Q: What is the target, and where does the binder sit?

A: It is a bacterial protein containing a ParE-like toxin domain. The site spans a strand surface, neighbouring loops and the start of a helix.

Q: These are the starting sequences.

Target: MISHTTEPFRKSFADLPKLIQQQAKTVYKQFIKDPYHPSLQFKRIHSTKPIYSVRINLDYRAIGILQENEIIWFWIGSHNCYEKLIQRR

Binder, a 75-residue minibinder with two main helices: MSLKLSKKDFEILKQFLEMIGGLIDFIKEFLEEKKNSGKFTKKDRRILKIAIEFLFDLIDELLEFLEEKRRRRNQ

Structure prediction before any mutation:
């Protein structure tokens, strides 16, 4: 699976606390090695659209659009409550 | 309109707005990049369509959240 970041993602990443930035880099390396590793919780978060998330830690996620075996990460930040609501729709 | 939110509700609202804002920024930069390059492939159209549709879904979720809080206050 090909993985890319975007300018908005990189801007949001740069604004995160340093610890979260380090955790996100570790998650990215694990994603390149094995995107289906259970610790990543790589999953679709929309019922019909190819919108996916990976877990950075308890409070932080990265969100991307999956097309043609390529994921484009457009957002990183805290998320918890709205993700569960989106999945139910 | 008078809308009072708990700390938990405020954090949920903030998270919705941050994601909506980030997705809007993504769409704007995506369109600008394609305008400057002069190339807009089938893949680009699919990505843009998905992003726009997801944006409206997020907005709909936000509006339902606010309506739920408004309805509780009016009872």
């Amino acid at each position: 699976m090909i993985s890319h970041t975007t300018e908005p993602f990189r801007k949001s990443f740069a604004d995160l606390p340093k610890l979260i930035q380090q955790q996100a880099k570790t998650v990215y390396k694990q994603f390149i090695k094995d995107p289906y590793h259970p610790s990543l919780q790589f999953k679709r978060i929309h019922s019909t659209k190819p919108i996916y998330s990976v877990r950075i830690n308890l409070d932080y996620r990265a969100i991307g659009i999956l097309q043609e075996n390529e994921i484009i990460w457009f957002w990183i930040g805290s998320h918890n409550c709205y993700e569960k609501l989106i999945q139910r729709r | 309109m008078s809308l009072k939110l708990s700390k938990k509700d405020f954090e949920i609202l903030k998270q919705f707005l941050e994601m909506i804002g980030g997705l809007i920024d993504f769409i704007k930069e995506f369109l600008e990049e394609k305008k400057n390059s002069g190339k807009f492939t089938k893949k680009d159209r699919r990505i843009l369509k998905i992003a726009i549709e997801f944006l409206f879904d997020l907005i709909d979720e936000l509006l339902e959240f606010l309506e739920e809080k408004r309805r509780r206050r009016n009872q």

How are changes judged?

A: Each candidate is compared with the template, the best design so far. Structures and changes in binding are all predictions, not measurements. Swaps are always in the binder, and the partners they touch are the target's.

Q: What does F26Y/A51T/E61Q do?

A: F26 rests against the target's T6, I72 and F74, A51 grazes I65, and E61 forms a salt bridge with R89. The candidate ranks lower, with no reliable placement. Polar groups may suit that greasy patch poorly, or the lost charge may matter.

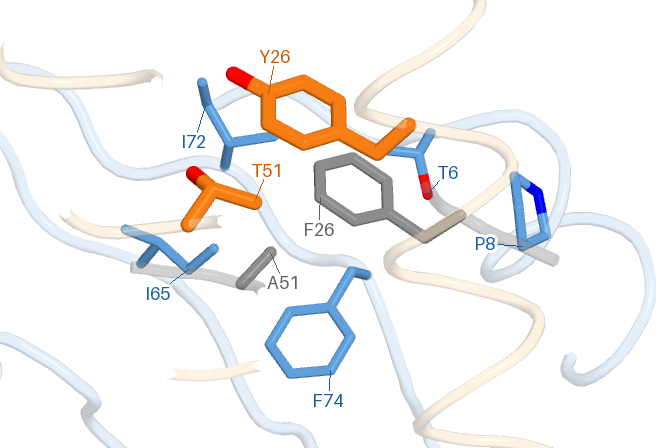
F26Y and A51T near target T6, I65, I72 and F74, with old side chains gray, new ones orange and target residues blue. Dashes in these pictures mark polar contacts in a single prediction; only those that persist from model to model count as bonds in the text.

Q: And F26L/F54V?

A: Besides F26, this replaces F54, which lies against the target's H46, I51, F74 and I86. It scores below the template, and its position is uncertain. Smaller side chains probably cover the surface around F74 less well than the rings.

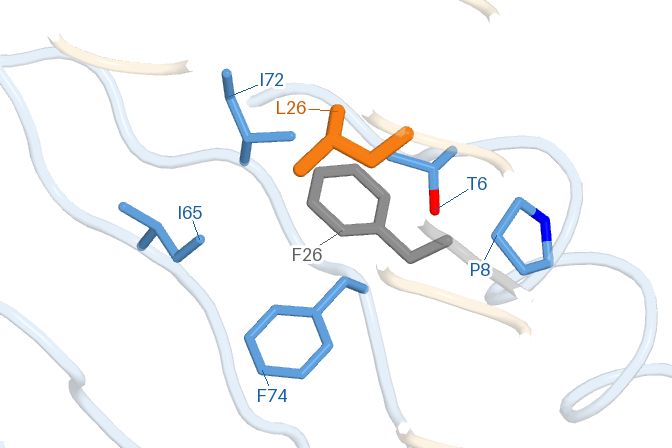
F26L near target T6, I65, I72 and F74.

Q: What about E29D/E53S?

A: E29 touches the target's E7 and P8, and E53 touches K49. The ranking is about level, so the template stays. D29 only brushes its partners, while S53 hydrogen-bonds to K49 and binder Q15 to S78. Gains and losses may cancel.

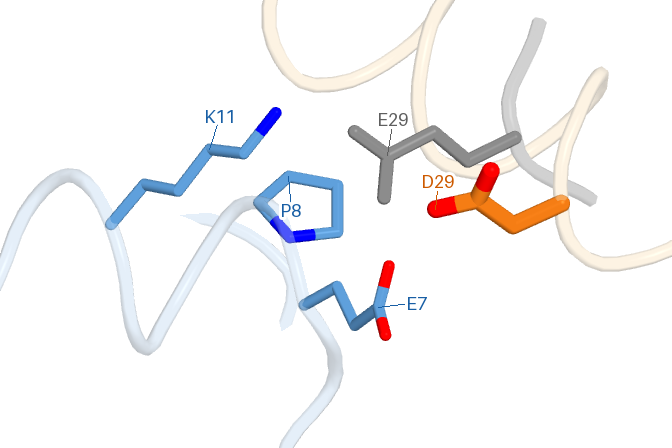
E29D beside target E7, P8 and K11.

Q: How does L23K/R46Y fare?

A: L23 sits against the target's F74, while R46 hydrogen-bonds to Q67 and pairs with E68. This ranks lower and lacks a dependable pose. Plausibly, a charge beside F74 is costly, as is giving up the salt bridge.

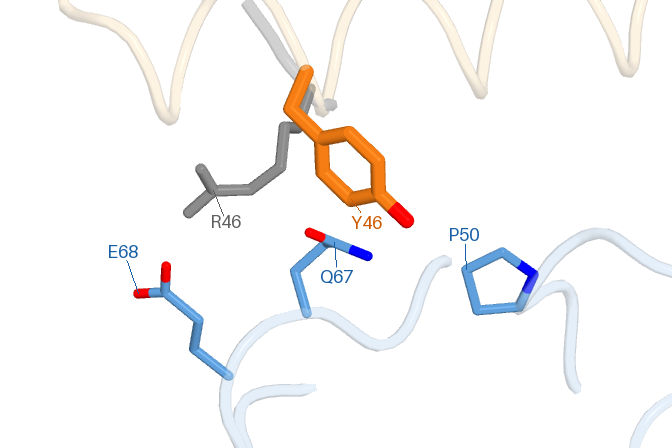
R46Y, laid onto the earlier design's pose, near target P50, Q67 and E68.

Q: What happens with K43H/I50K/E61K/E64K?

A: K43 pairs with the target's E70, and I50 nestles against P50, I65 and Q67. E61 pairs with R89, which E64 skims. The candidate scores below the template, without a trustworthy placement. Lysines could repel R89 or disturb the hydrophobic contact at position 50.

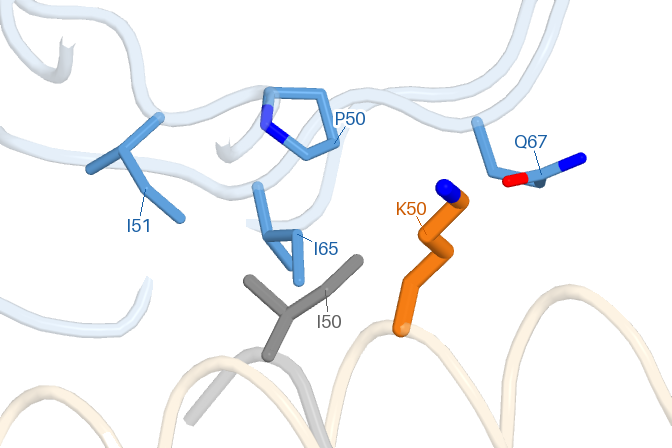
I50K among target P50, I51, I65 and Q67.

Q: And R46K/L58I?

A: R46 engages the target's Q67 and E68, and L58 touches I86. The result is essentially a tie, and neither swap is kept. K46 just reaches Q67 and I58 grazes L85, so the original contacts seem dispensable here.

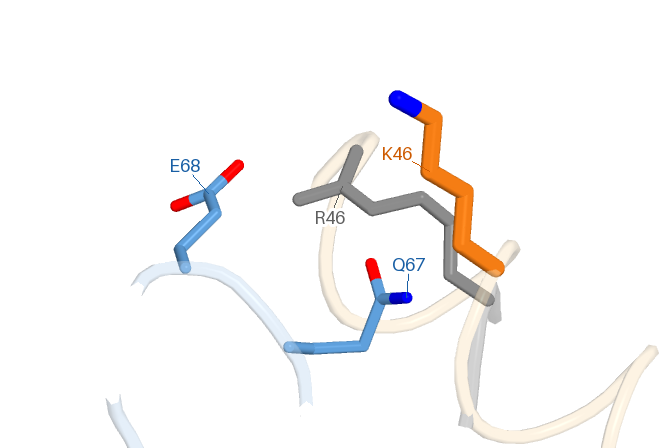
R46K beside target Q67 and E68.

Q: What comes of Q15E/D44R?

A: Q15 lies against the target's S78, and D44 has no consistent partner. This ranks higher and becomes the template. E15 adds contact with C81, and R44 lightly touches E70 and I72. Binder F30 also meets I72, while E29 leaves P8. Replacing an acid with a base near E70 may help, though neither swap is isolated.

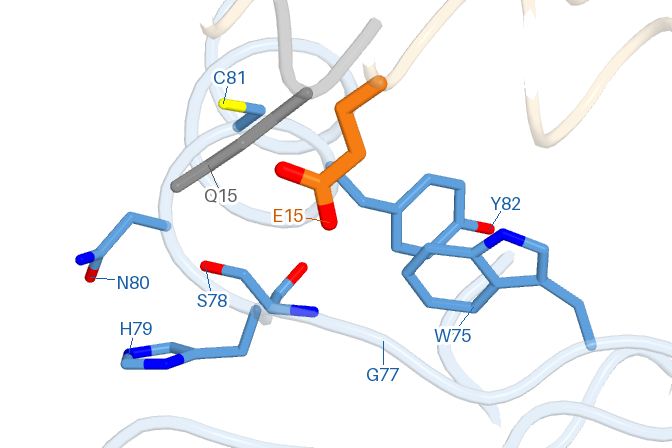
Q15E by target W75, S78, N80 and C81.

Q: What about E15K/A51M?

A: E15 contacts the target's S78 and C81, and A51 is just within reach of I65. The candidate ranks lower, and the prediction cannot place it firmly. The reversed charge may suit that loop poorly, or methionine may crowd the interface.

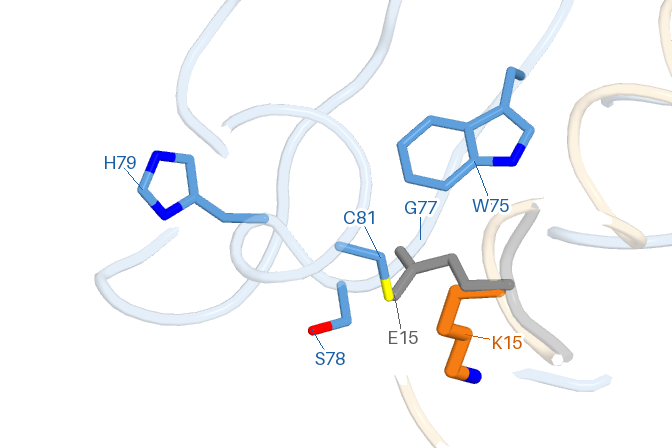
E15K by target W75, S78 and C81.

Q: How does E11A/E18S do?

A: E11 has no regular contact, and E18 skims the target's W75. It scores above the template and replaces it. S18 hydrogen-bonds to W75, and A11 brushes N80. A short polar side chain may fit beside the tryptophan better than a long acid.

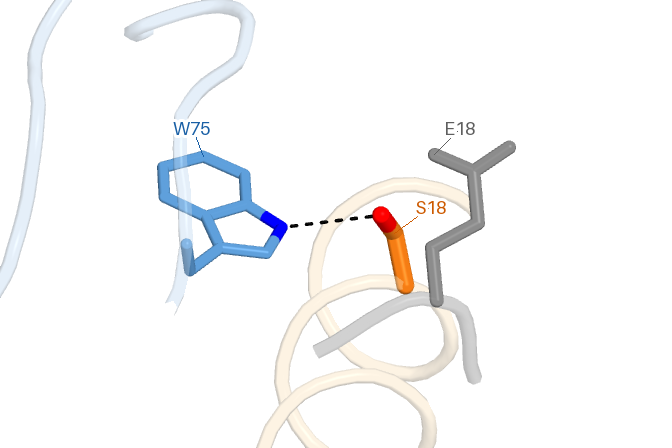
E18S beside target W75.

Q: And I12V/F16T/E53Y/E61M?

A: I12 touches the target's C81, F16 touches L85, and E53 touches K49. E61 meets L85 and pairs with R89. This one ranks lower. V12 and Y53 keep their partners, and M61 adds I86 but loses the salt bridge. T16 hardly reaches L85, and binder E15 leaves S78. The lost ring or charge pair could be responsible.

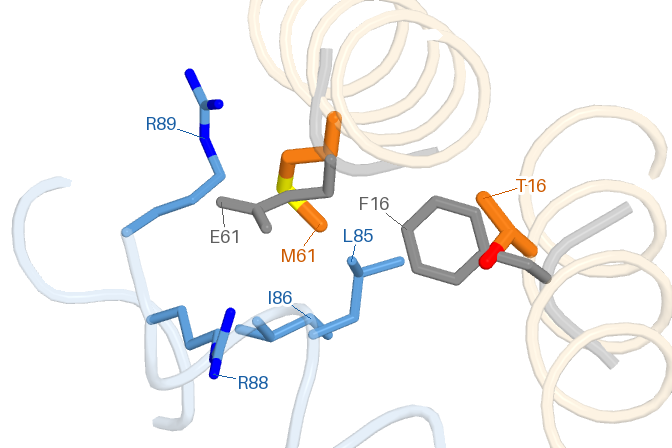
E61M and F16T near target L85, I86 and R89.

Q: What does I12V/F16Y/G22A/F54Y do?

A: I12 and F16 meet the target's C81 and L85 respectively, G22 skims P8 and F74, and F54 covers H46, I51, F74 and I86. The candidate ranks higher and is carried forward. A22 settles against F74 and W75, Y16 adds C81, V12 shifts to K84, and Y54 keeps all but I86. Binder E29 and F65 also pick up E7 and R88. Alanine may fill a gap and steady the helix, but the credit cannot be divided.

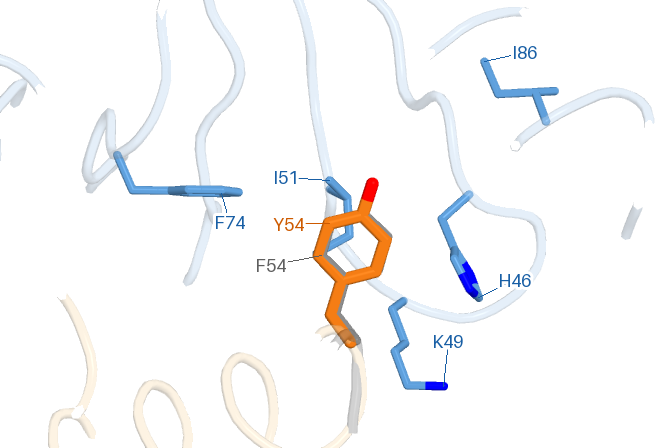
F54Y among target H46, I51, F74 and I86.

Q: And M1S/F30L?

A: M1 has no lasting contact, and F30 leans on the target's I72. This scores above the template and takes its place. Neither new residue holds a partner, and binder F26, E29 and F65 lose I65, E7 and R88 respectively. The contacts do not explain the gain.

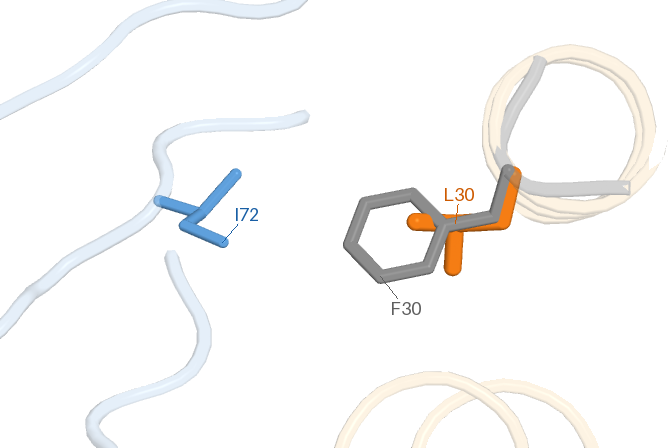
F30L near target I72.

Q: How does L23M/I50V/L58N fare?

A: L23 touches the target's F74, I50 meets P50, I65 and Q67, and L58 now has no stable partner. It ranks lower. M23 keeps F74, V50 loses Q67, and N58 grazes Y82. Binder E15 and A22 slip from W75 and F74 respectively, suggesting a looser fit.

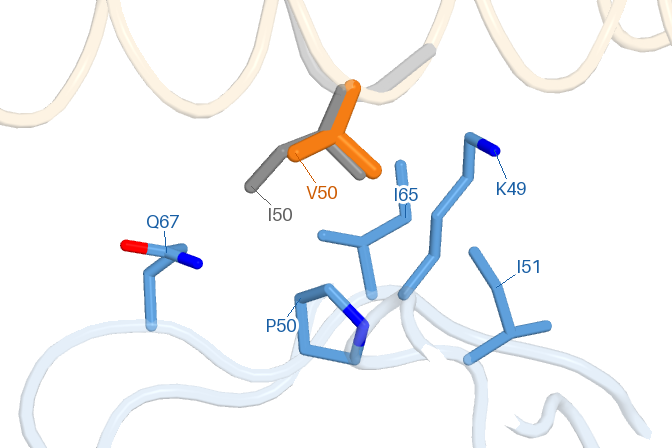
I50V among target P50, I65 and Q67.

Q: What about L23W/F65L?

A: L23 rests on the target's F74, and F65 on L85. The candidate scores far below the template, with no credible pose. Tryptophan may be too bulky beside F74, though shrinking F65 could contribute.

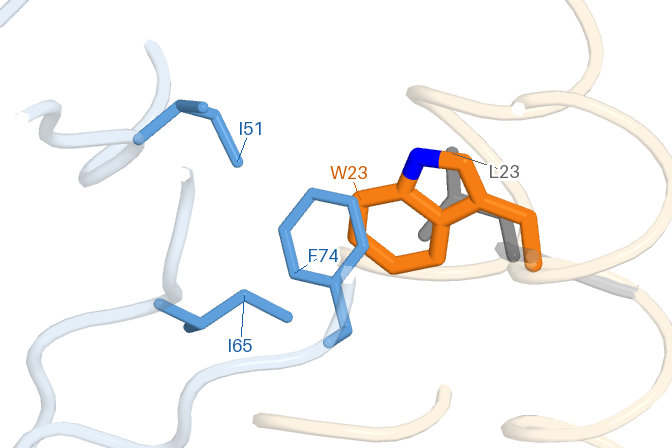
L23W near target I51, I65 and F74.

Q: And Y16W/M19V/D25P/K69D?

A: Y16 touches the target's L85, M19 touches W75 and Y82, and D25 touches P8, while K69 has no fixed partner. This ranks lower. W16 adds Y82, V19 trades Y82 for F74, P25 keeps P8, and D69 remains unpartnered. Since contacts largely persist, proline straining the helix is a plausible cause.

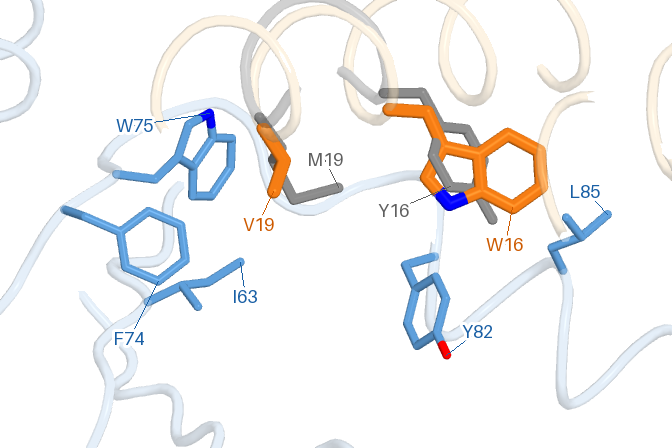
M19V and Y16W near target F74, W75, Y82 and L85.

Q: What happens with F10R/D25G/R73Q?

A: D25 lies against the target's P8, while F10 and R73 make no sustained contact. The candidate ranks higher and becomes the template. G25 only skims P8, and R10 and Q73 stay unpartnered. Binder F26 regains I65, while R46 loses its hydrogen bond to Q67. Removing an acid near the target's E7 might help, but the contacts give no clear reason.

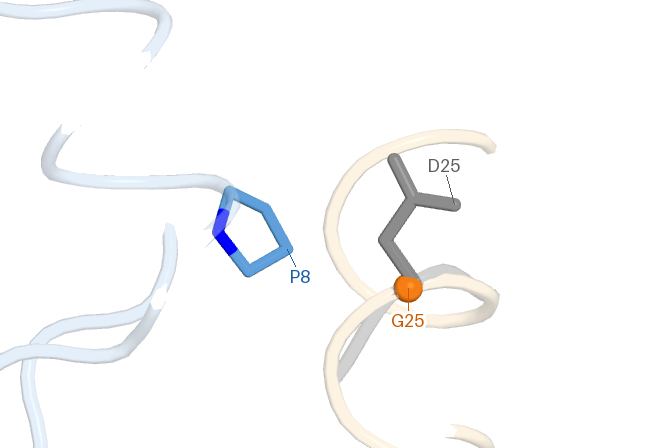
D25G beside target P8.

Q: Which design is best overall?

A: That last candidate, which ranks far higher than the start and has a confidently predicted interface. It carries Q15E/D44R, E11A/E18S, I12V/F16Y/G22A/F54Y, M1S/F30L and F10R/D25G/R73Q.

Final sequence: SSLKLSKKDRAVLKEYLSMIGALIGFIKELLEEKKNSGKFTKKRRRILKIAIEYLFDLIDELLEFLEEKRRRQNQ

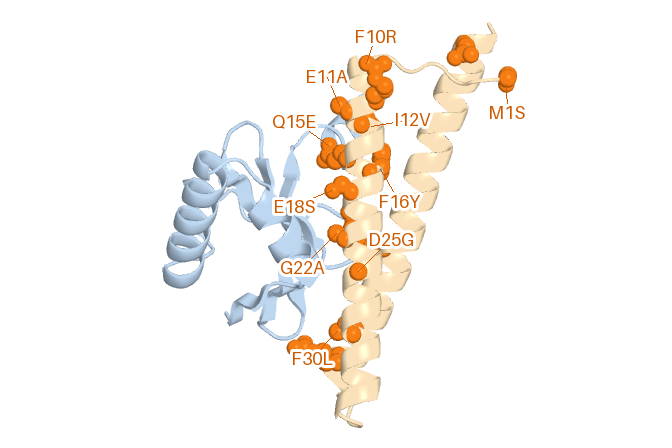
The whole final complex, with the target pale blue, the binder pale orange and side chains that differ from the start as orange spheres.

Q: What does this target want from a binder?

A: The predictions favor a hydrophobic centre over the target's I51, I65, I72, F74 and W75. The binder supplies aromatic rings at 26 and 54, a small alanine at 22, and medium-sized nonpolar side chains at 19, 23, 47 and 50.

Around that centre, they favor matched polar groups. Binder E15 hydrogen-bonds to the backbone of N80 and C81, with binder Y16 also against C81, and S18 bonds to W75. Positive side chains at 43, 44 and 46 pair with the target's E68 and E70. Binder D57 engages H46 and K49, and the binder's own E68 pairs with R89.

Because the swaps come in groups, the cautions are inferences. The predictions favor avoiding charge or great bulk at 23, lysine at 15 or 50, positive charge facing R89, smaller replacements for the central rings, and proline within the first helix.